# Mutating a minibinder against ribosomal protein eS6

The target was eS6, a protein of the small ribosomal subunit, from an unclassified member of the Halobacteriales. Its binding site combined exposed strands with loops rich in charged residues.

The target sequence, possibly a single domain: MAEFTVAVSDPEDGTTYQVDVSDQDANRFIGREIGEEVDGNAVGLEGYTLEITGGSDDAGRPMREDVRGADLQSVLLEGGTGFNPNRDGEGKRVTVRGREVGDATRQINAVVADRGDTPVADLLGDEA

The starting binder, 63 residues long: GPSVEERIDYIDYMLEYTNMGDSEKESAVKNQVEIQLEQLNEEEQIEFLEKLIKLLKEYLKRR

Folding the sequences together gives this model.
Amino acid sequence: MAEFTVAVSDPEDGTTYQVDVSDQDANRFIGREIGEEVDGNAVGLEGYTLEITGGSDDAGRPMREDVRGADLQSVLLEGGTGFNPNRDGEGKRVTVRGREVGDATRQINAVVADRGDTPVADLLGDEA
Amino acid sequence: GPSVEERIDYIDYMLEYTNMGDSEKESAVKNQVEIQLEQLNEEEQIEFLEKLIKLLKEYLKRR
Repeated sequence: MAEFTVAVSDPEDGTTYQVDVSDQDANRFIGREIGEEVDGNAVGLEGYTLEITGGSDDAGRPMREDVRGADLQSVLLEGGTGFNPNRDGEGKRVTVRGREVGDATRQINAVVADRGDTPVADLLGDEA
Repeated sequence: GPSVEERIDYIDYMLEYTNMGDSEKESAVKNQVEIQLEQLNEEEQIEFLEKLIKLLKEYLKRR
């Protein structure tokens, strides 16, 4: 049984919407990878196309685009603003999930790639 | 399951090692926090939140 949250970002207004998907709608994401497009109907956005930009698994492990498949990998991260080594070349190992959406996926991050005729806010805009 | 430190590393990864835009990162971190707090007991939650505050302060200083 596939069930997860899709965080849909609309770059036009800078708003992100949370859409829970399950069963047939969730199955439209299974097997897709970061960088691939999905029909917006899966999240209630008729006429839209979404691009998968990231995600995480059921323990919060982030998906990484350059890791094939849907399995866990330990990667060595070097440099960057969130990693502050005391010396050059010092790295940190982080467990990541591969780029493919699978049964362990809990969250998908997606962005509007092609827009439909109806504004996102009109289709998803219950921000209670 | 993962340690509190490892869970903080997941959030650090989403902030620093992804190509997501600012709105996407904000939402991703919010959802990550929900996932982590669901899985941690009260003592672990306190440790997690303390470390998360430190991480976010460092992130904001560099941005």

Binder helix 1 lay against target residues G60 to P62, R64, L77 and K92. Helix 2 ran from the strand bearing target T16 and Q18, past Q107 and R106, to the loop at D58 to G60. All structures and effects on binding here were computed rather than measured, and may be mistaken. Every mutation was made in the binder, starting from the best design so far, the incumbent.

## 1. Y10L and E58R

On Y10L with E58R, predicted binding went down sharply. Binder Y10 had rested on target G60, R61 and P62, while E58, on helix 3, had no lasting partner. The variant could not be placed reliably. Removal of the ring was one possible cause, but the mutations were not separated.

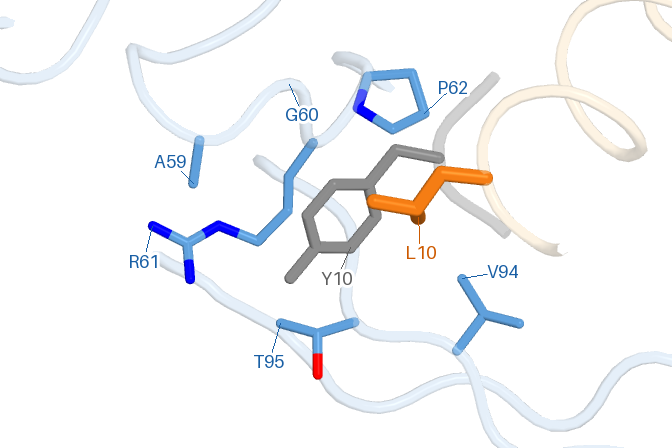
Y10L beside target G60, R61 and P62, with the old side chain gray, the new one orange and target residues blue. These views use one predicted model apiece and draw its polar contacts as dashes; the text counts only contacts that most of the models share.

## 2. E24V and Q32Y

What E24V and Q32Y did to modelled binding was greatly reduce it. Binder E24 had touched target S9 and hydrogen-bonded to T53, and binder Q32 had bonded to the backbone of target G60. Valine lacks a polar tip and tyrosine may have crowded the loop, but no trustworthy pose remained to check.

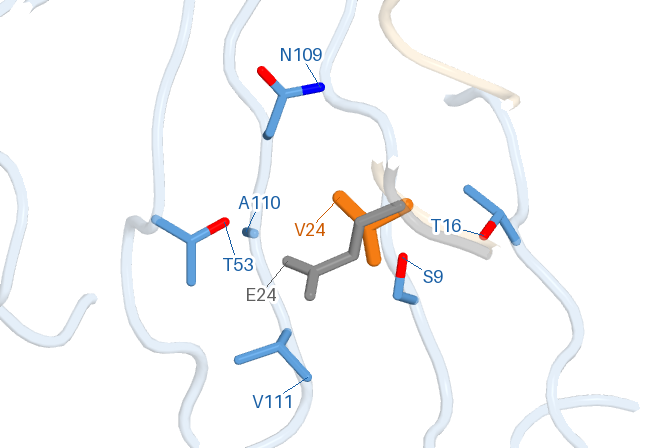
E24V laid onto the earlier pose, near target S9, T16 and T53.

## 3. E24R and Q36R

Checked in silico, E24R with Q36R looked like a severe downgrade. Long, positive side chains replaced the binder's hydrogen-bonding partners for target T53 and the A59 backbone, and no convincing complex emerged. Either size or charge could have contributed.

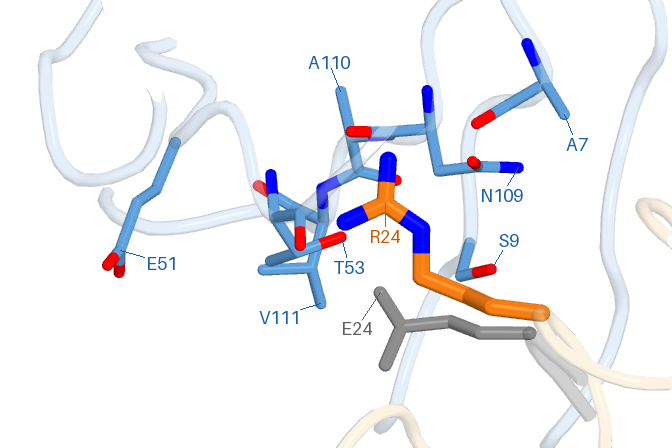
E24R superimposed on the earlier pose, with target S9, E51 and T53.

## 4. R7E and E24Q

With R7E and E24Q, the complex was expected to be far less stable. Binder R7 had only grazed target A59, and glutamine preserved the shape of binder E24, yet the binding mode became uncertain. The old contacts did not explain so large a loss, and the starting design remained the incumbent.

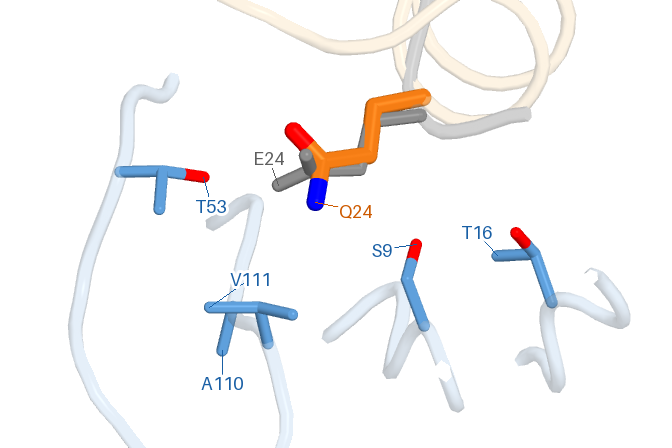
E24Q overlaid on the earlier pose, near target S9, T16 and T53.

## 5. M14I and S27A

After M14I and S27A, predicted affinity was higher, and both were carried forward. Binder residue 14 stayed marginal, now brushing only target P62. Binder A27 still lay on target T16, without the serine's hydrogen bond to Q18. Elsewhere, binder E24 gained packing against target V111, and binder I35 against target G60 and Q107, suggesting that helix 2 had settled more snugly.

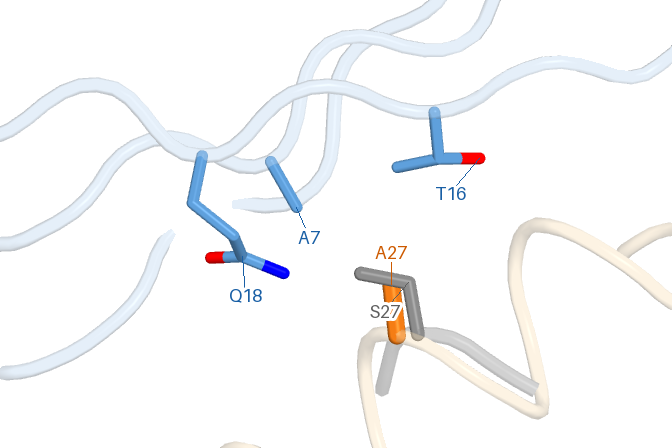
S27A among target A7, T16 and Q18.

## 6. Y10G and Q32I

As for Y10G with Q32I, computed binding went up, making this the incumbent. Binder G10 only skimmed the loop that the tyrosine had covered, and I32 stayed against target G60 without the glutamine's hydrogen bonds to S56 and G60.

The pose shifted, bringing binder E6 into a salt bridge with target R61 and a hydrogen bond with T95. Meanwhile binder E24 let go of target T53 and V111, and binder N31 of target Q18. Removing the side chain at position 10, which leucine had not done, may have let helix 1 approach differently, though I32 could equally have mattered.

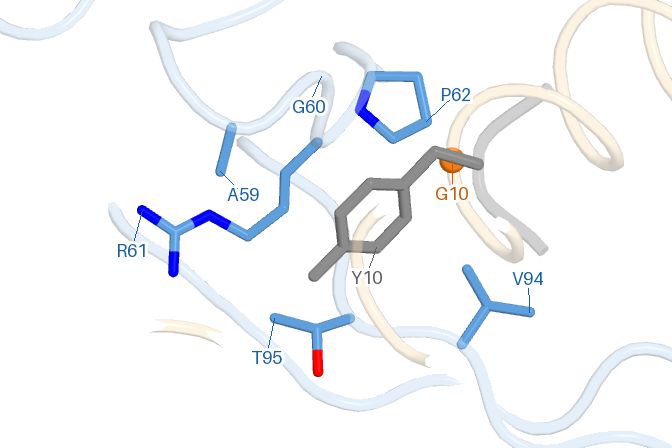
Y10G beside target G60, R61, P62 and T95.

## 7. E16Y and E24Q

The effect of E16Y and E24Q was to reduce predicted binding relative to the incumbent. Binder residue 16, previously free, packed against target N86 and R87, while binder residue 24 exchanged packing on target S9 for hydrogen bonds to A7, A110 and T16. However, binder R7 left target A59, and binder S23 lost its bond to the target T16 backbone. The new contacts apparently did not repay these losses or the change in charge.

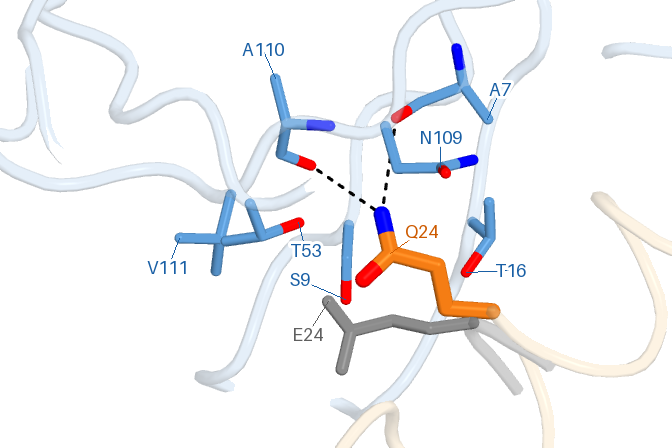
E24Q with target A7, S9, T16 and A110.

## 8. D12E and E38K

In the calculation, D12E with E38K looked like a wash, and neither was kept. The longer binder E12 retained the salt bridge to target K92 and also reached R87, while binder residue 38 had no steady partner with either charge. Exposed salt bridges often add little, because water already solvates both ends well.

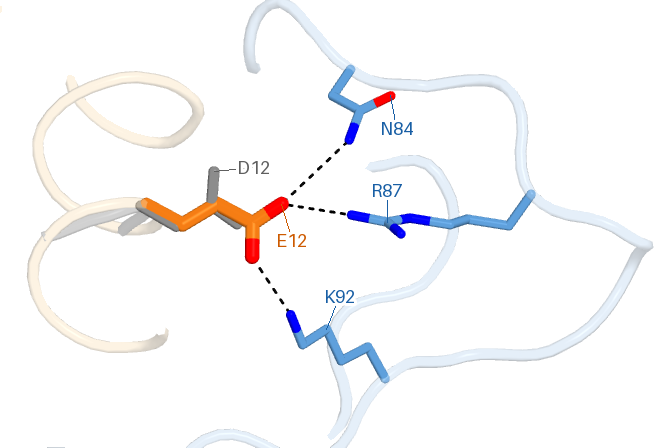
D12E near target N84, R87 and K92.

## 9. Y17N and I32N

Once the binder acquired Y17N and I32N, the modelled complex was much less stable. Binder N17 scarcely reached target L77, where the tyrosine had packed. Binder N32 restored a hydrogen bond to the target G60 backbone, but the pose moved and binder E6 lost target R61 and T95. Small amides seemed poor substitutes for nonpolar surface at one or both positions.

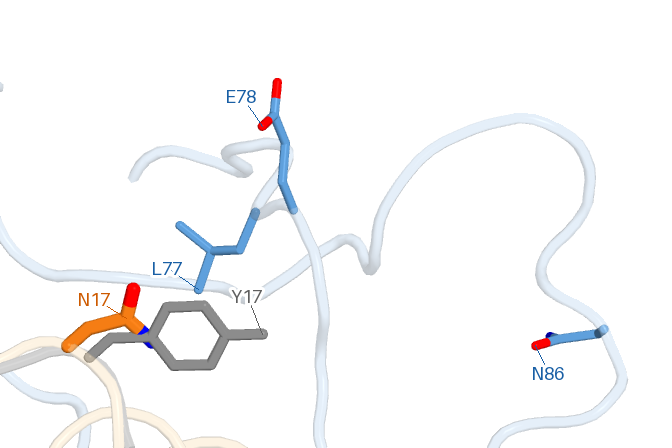
Y17N beside target L77, E78 and N86.

## 10. L15V and A28F

Following L15V and A28F, predicted affinity was far lower. Binder residue 15 had no steady target contact before or after. Binder F28 kept the alanine's backbone bond to target Q107 and spread over G55, S56 and Q107 to N109, while binder I35 came off target D58. The ring may have wedged the surfaces apart, or valine, a poor helix former, may have weakened helix 1.

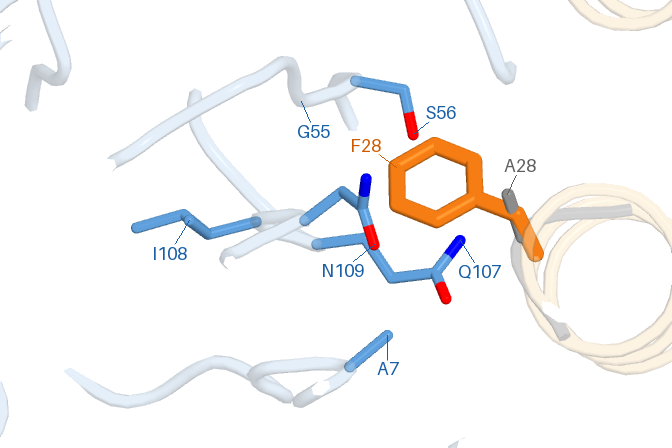
A28F against target G55, S56, Q107, I108 and N109.

## 11. M20T and R62Y

For M20T with R62Y, modelled binding went down. Shortening binder M20 removed its packing on target N109. Binder Y62 reached target F83, N84 and P85, where the arginine had made no steady contact, but binder Y13 stopped packing against target R64. New contacts at the rim seemingly failed to replace the established ones.

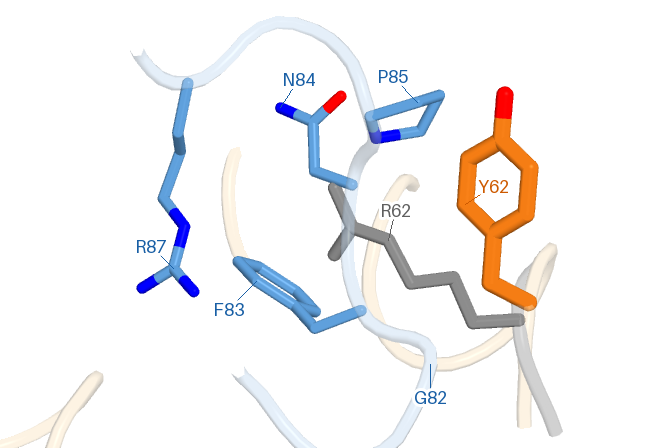
R62Y next to target F83, N84 and P85.

## 12. Q36L and E58R

What Q36L and E58R did to computed binding was weaken it. Binder L36 still touched target A59 but could not make the glutamine's hydrogen bond to the D58 backbone, and binder E6 again lost target R61 and T95. Binder residue 58 stayed out of the interface, which made position 36 the likelier cause, though unproven.

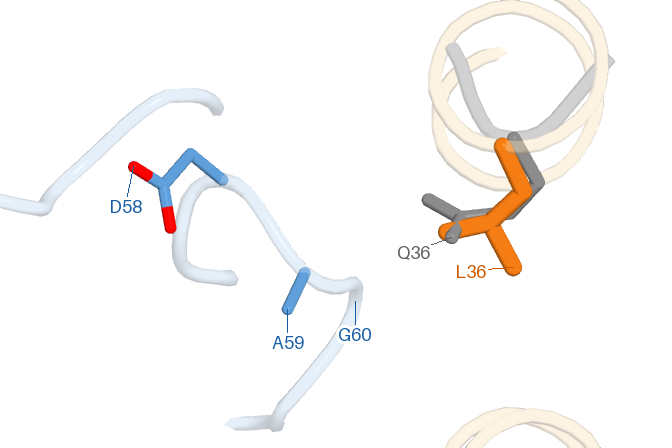
Q36L at target D58, A59 and G60.

## 13. Y17A and Q36K

Tested computationally, Y17A with Q36K looked like a major downgrade. Alanine removed the binder's ring from target L77, and lysine replaced the amide that had bonded to the target D58 backbone. No dependable pose was found. Both positions had featured in earlier losses, though always alongside another mutation.

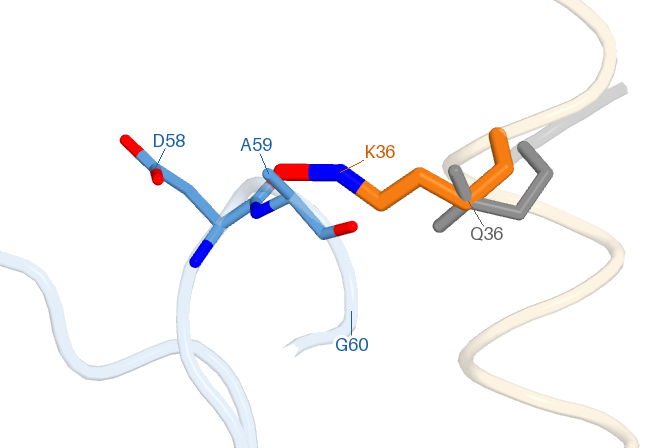
Q36K beside target D58, A59 and G60.

## 14. E16Y and I35M

Given E16Y and I35M, the complex was predicted to be more stable, and the pair entered the incumbent. Binder Y16 packed against target N84 and bonded to it through its own backbone, whereas the glutamate had been unengaged. Binder M35 covered target D58 and R106 as isoleucine had, and binder I32 gained target S56. Since E16Y had also appeared in the losing seventh trial, the difference lay in its companions: keeping E24, gaining the flexible methionine, or both.

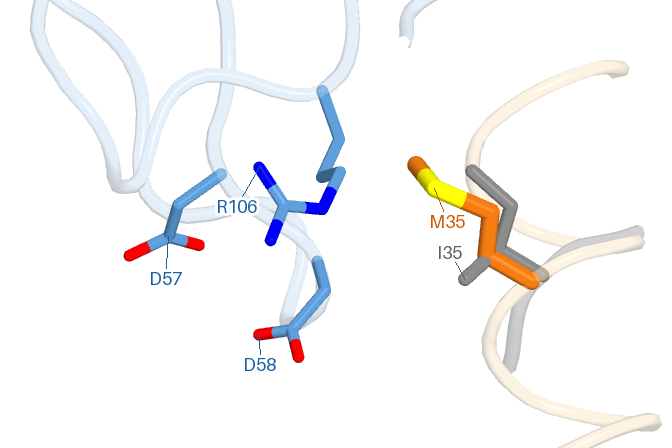
I35M with target D57, D58 and R106.

## 15. E6I and R62Q

After E6I and R62Q, expected affinity was much lower. Glutamine should have relieved the repulsion between binder R62 and target R87, but isoleucine could not reproduce the polar bonds from binder E6 to target R61 and T95. The variant had no well-defined placement, and losing the glutamate seemed the more plausible reason.

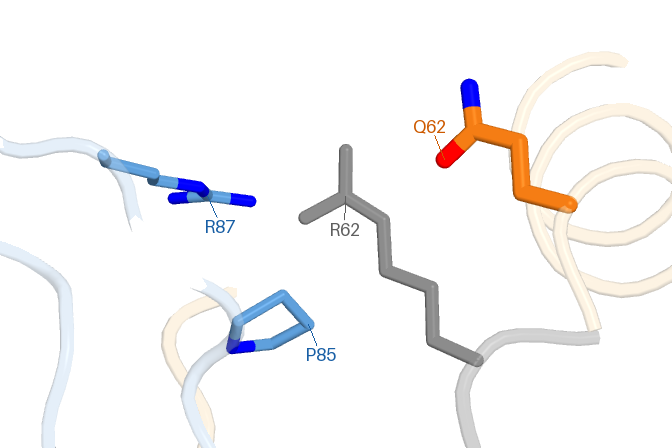
R62Q laid onto the earlier pose, near target P85 and R87.

## 16. A27N and A28N

On A27N with A28N, predicted binding fell steeply. Binder N27 hydrogen-bonded to target Q18, and binder N28 added side-chain bonds to target Q107 and N109. Yet binder M20, S23 and E24 lost their contacts with target N109, G14 and S9, respectively. Where the alanines had let the backbone approach the strands, larger residues probably pried the start of helix 2 away.

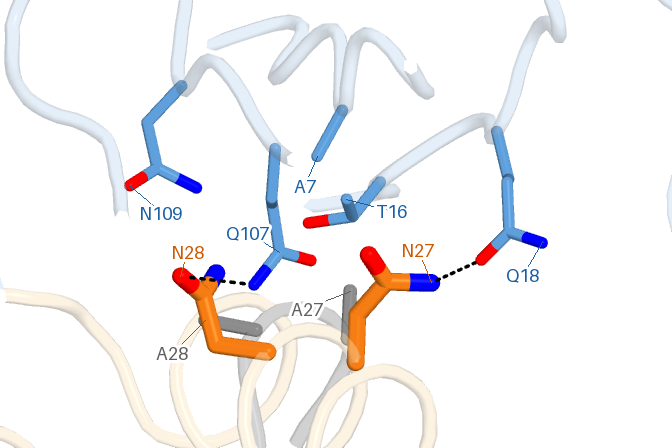
A27N and A28N facing target T16, Q18, Q107 and N109.

## 17. I32V and R62E

I32V and R62E did essentially nothing to modelled binding, so the incumbent stood. Binder V32 kept target G60 but no longer reached S56, and binder E62 removed the like-charge pairing with target R87 without forming a salt bridge. The effects were either both small or offsetting.

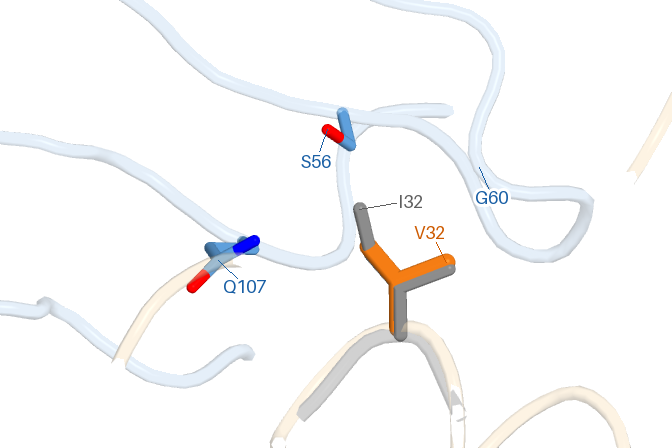
I32V near target S56, G60 and Q107.

## 18. D12P and Q36R

In silico, D12P with Q36R looked like a large downgrade and was discarded. Binder residue 12 traded salt bridges with target R87 and K92 for packing on F83. Binder R36 kept the bond to the target D58 backbone and added one to A59, but the pose shifted, separating binder E6 from target R61 and binder Y13 from target V96. Proline, which lacks a backbone amide hydrogen, may well have distorted helix 1.

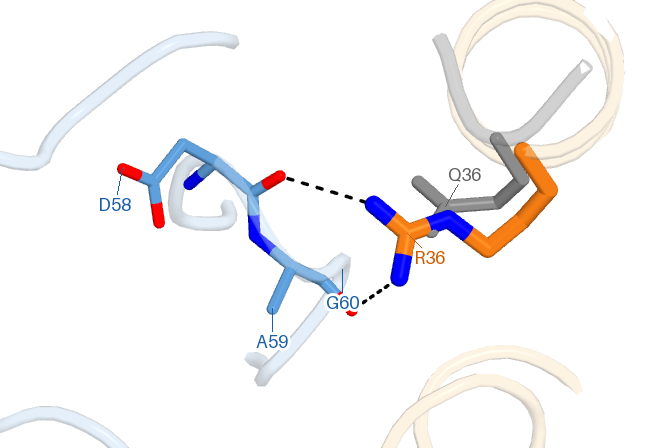
Q36R alongside target D58, A59 and G60.

## The final design and what the target wants

The best design came from trial 14 and carried Y10G, M14I, E16Y, S27A, Q32I and I35M. It was predicted to bind far better than the start, with a confidently modelled interface.

Its sequence: GPSVEERIDGIDYILYYTNMGDSEKEAAVKNIVEMQLEQLNEEEQIEFLEKLIKLLKEYLKRR

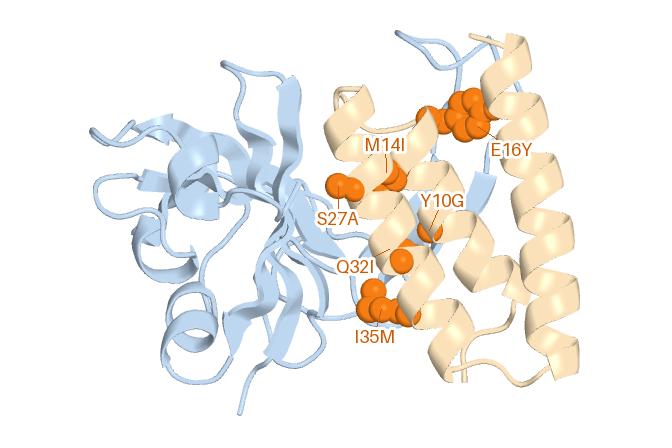
The final complex, with the target pale blue, the binder pale orange and side chains that differ from the start as orange spheres.

Because mutations came in pairs, preferences at single positions remained inferences. Along helix 1, the predictions favored acids facing the target's basic residues: binder E6 at target R61, and binder D9 and D12 at target K92, with D12 also reaching R87. Aromatics supplied the packing, with binder Y13 on target P62, L77 and V96, binder Y16 on target N84, and Y17, in the following binder loop, on target L77. Binder M20 provided a long nonpolar reach to target N109, and glycine at binder position 10 accompanied the favored pose.

Along helix 2, the predictions favored keeping binder S23 and E24 by the strands around target S9 and T16, and small residues at binder 27 and 28, where the backbone met target Q18 and Q107. Against the target loop from S56 to G60, they favored aliphatic side chains at binder 32 and 35, followed by glutamines at 36 and 39 bonding to the D58 backbone.

The predictions argued against bulk at binder 27 and 28, shortening Y17 or M20, replacing E6, E24 or Q36, and proline within helix 1. Several losing variants gained contacts locally while giving up others farther away, so a new side chain was best judged by what happened across the whole interface.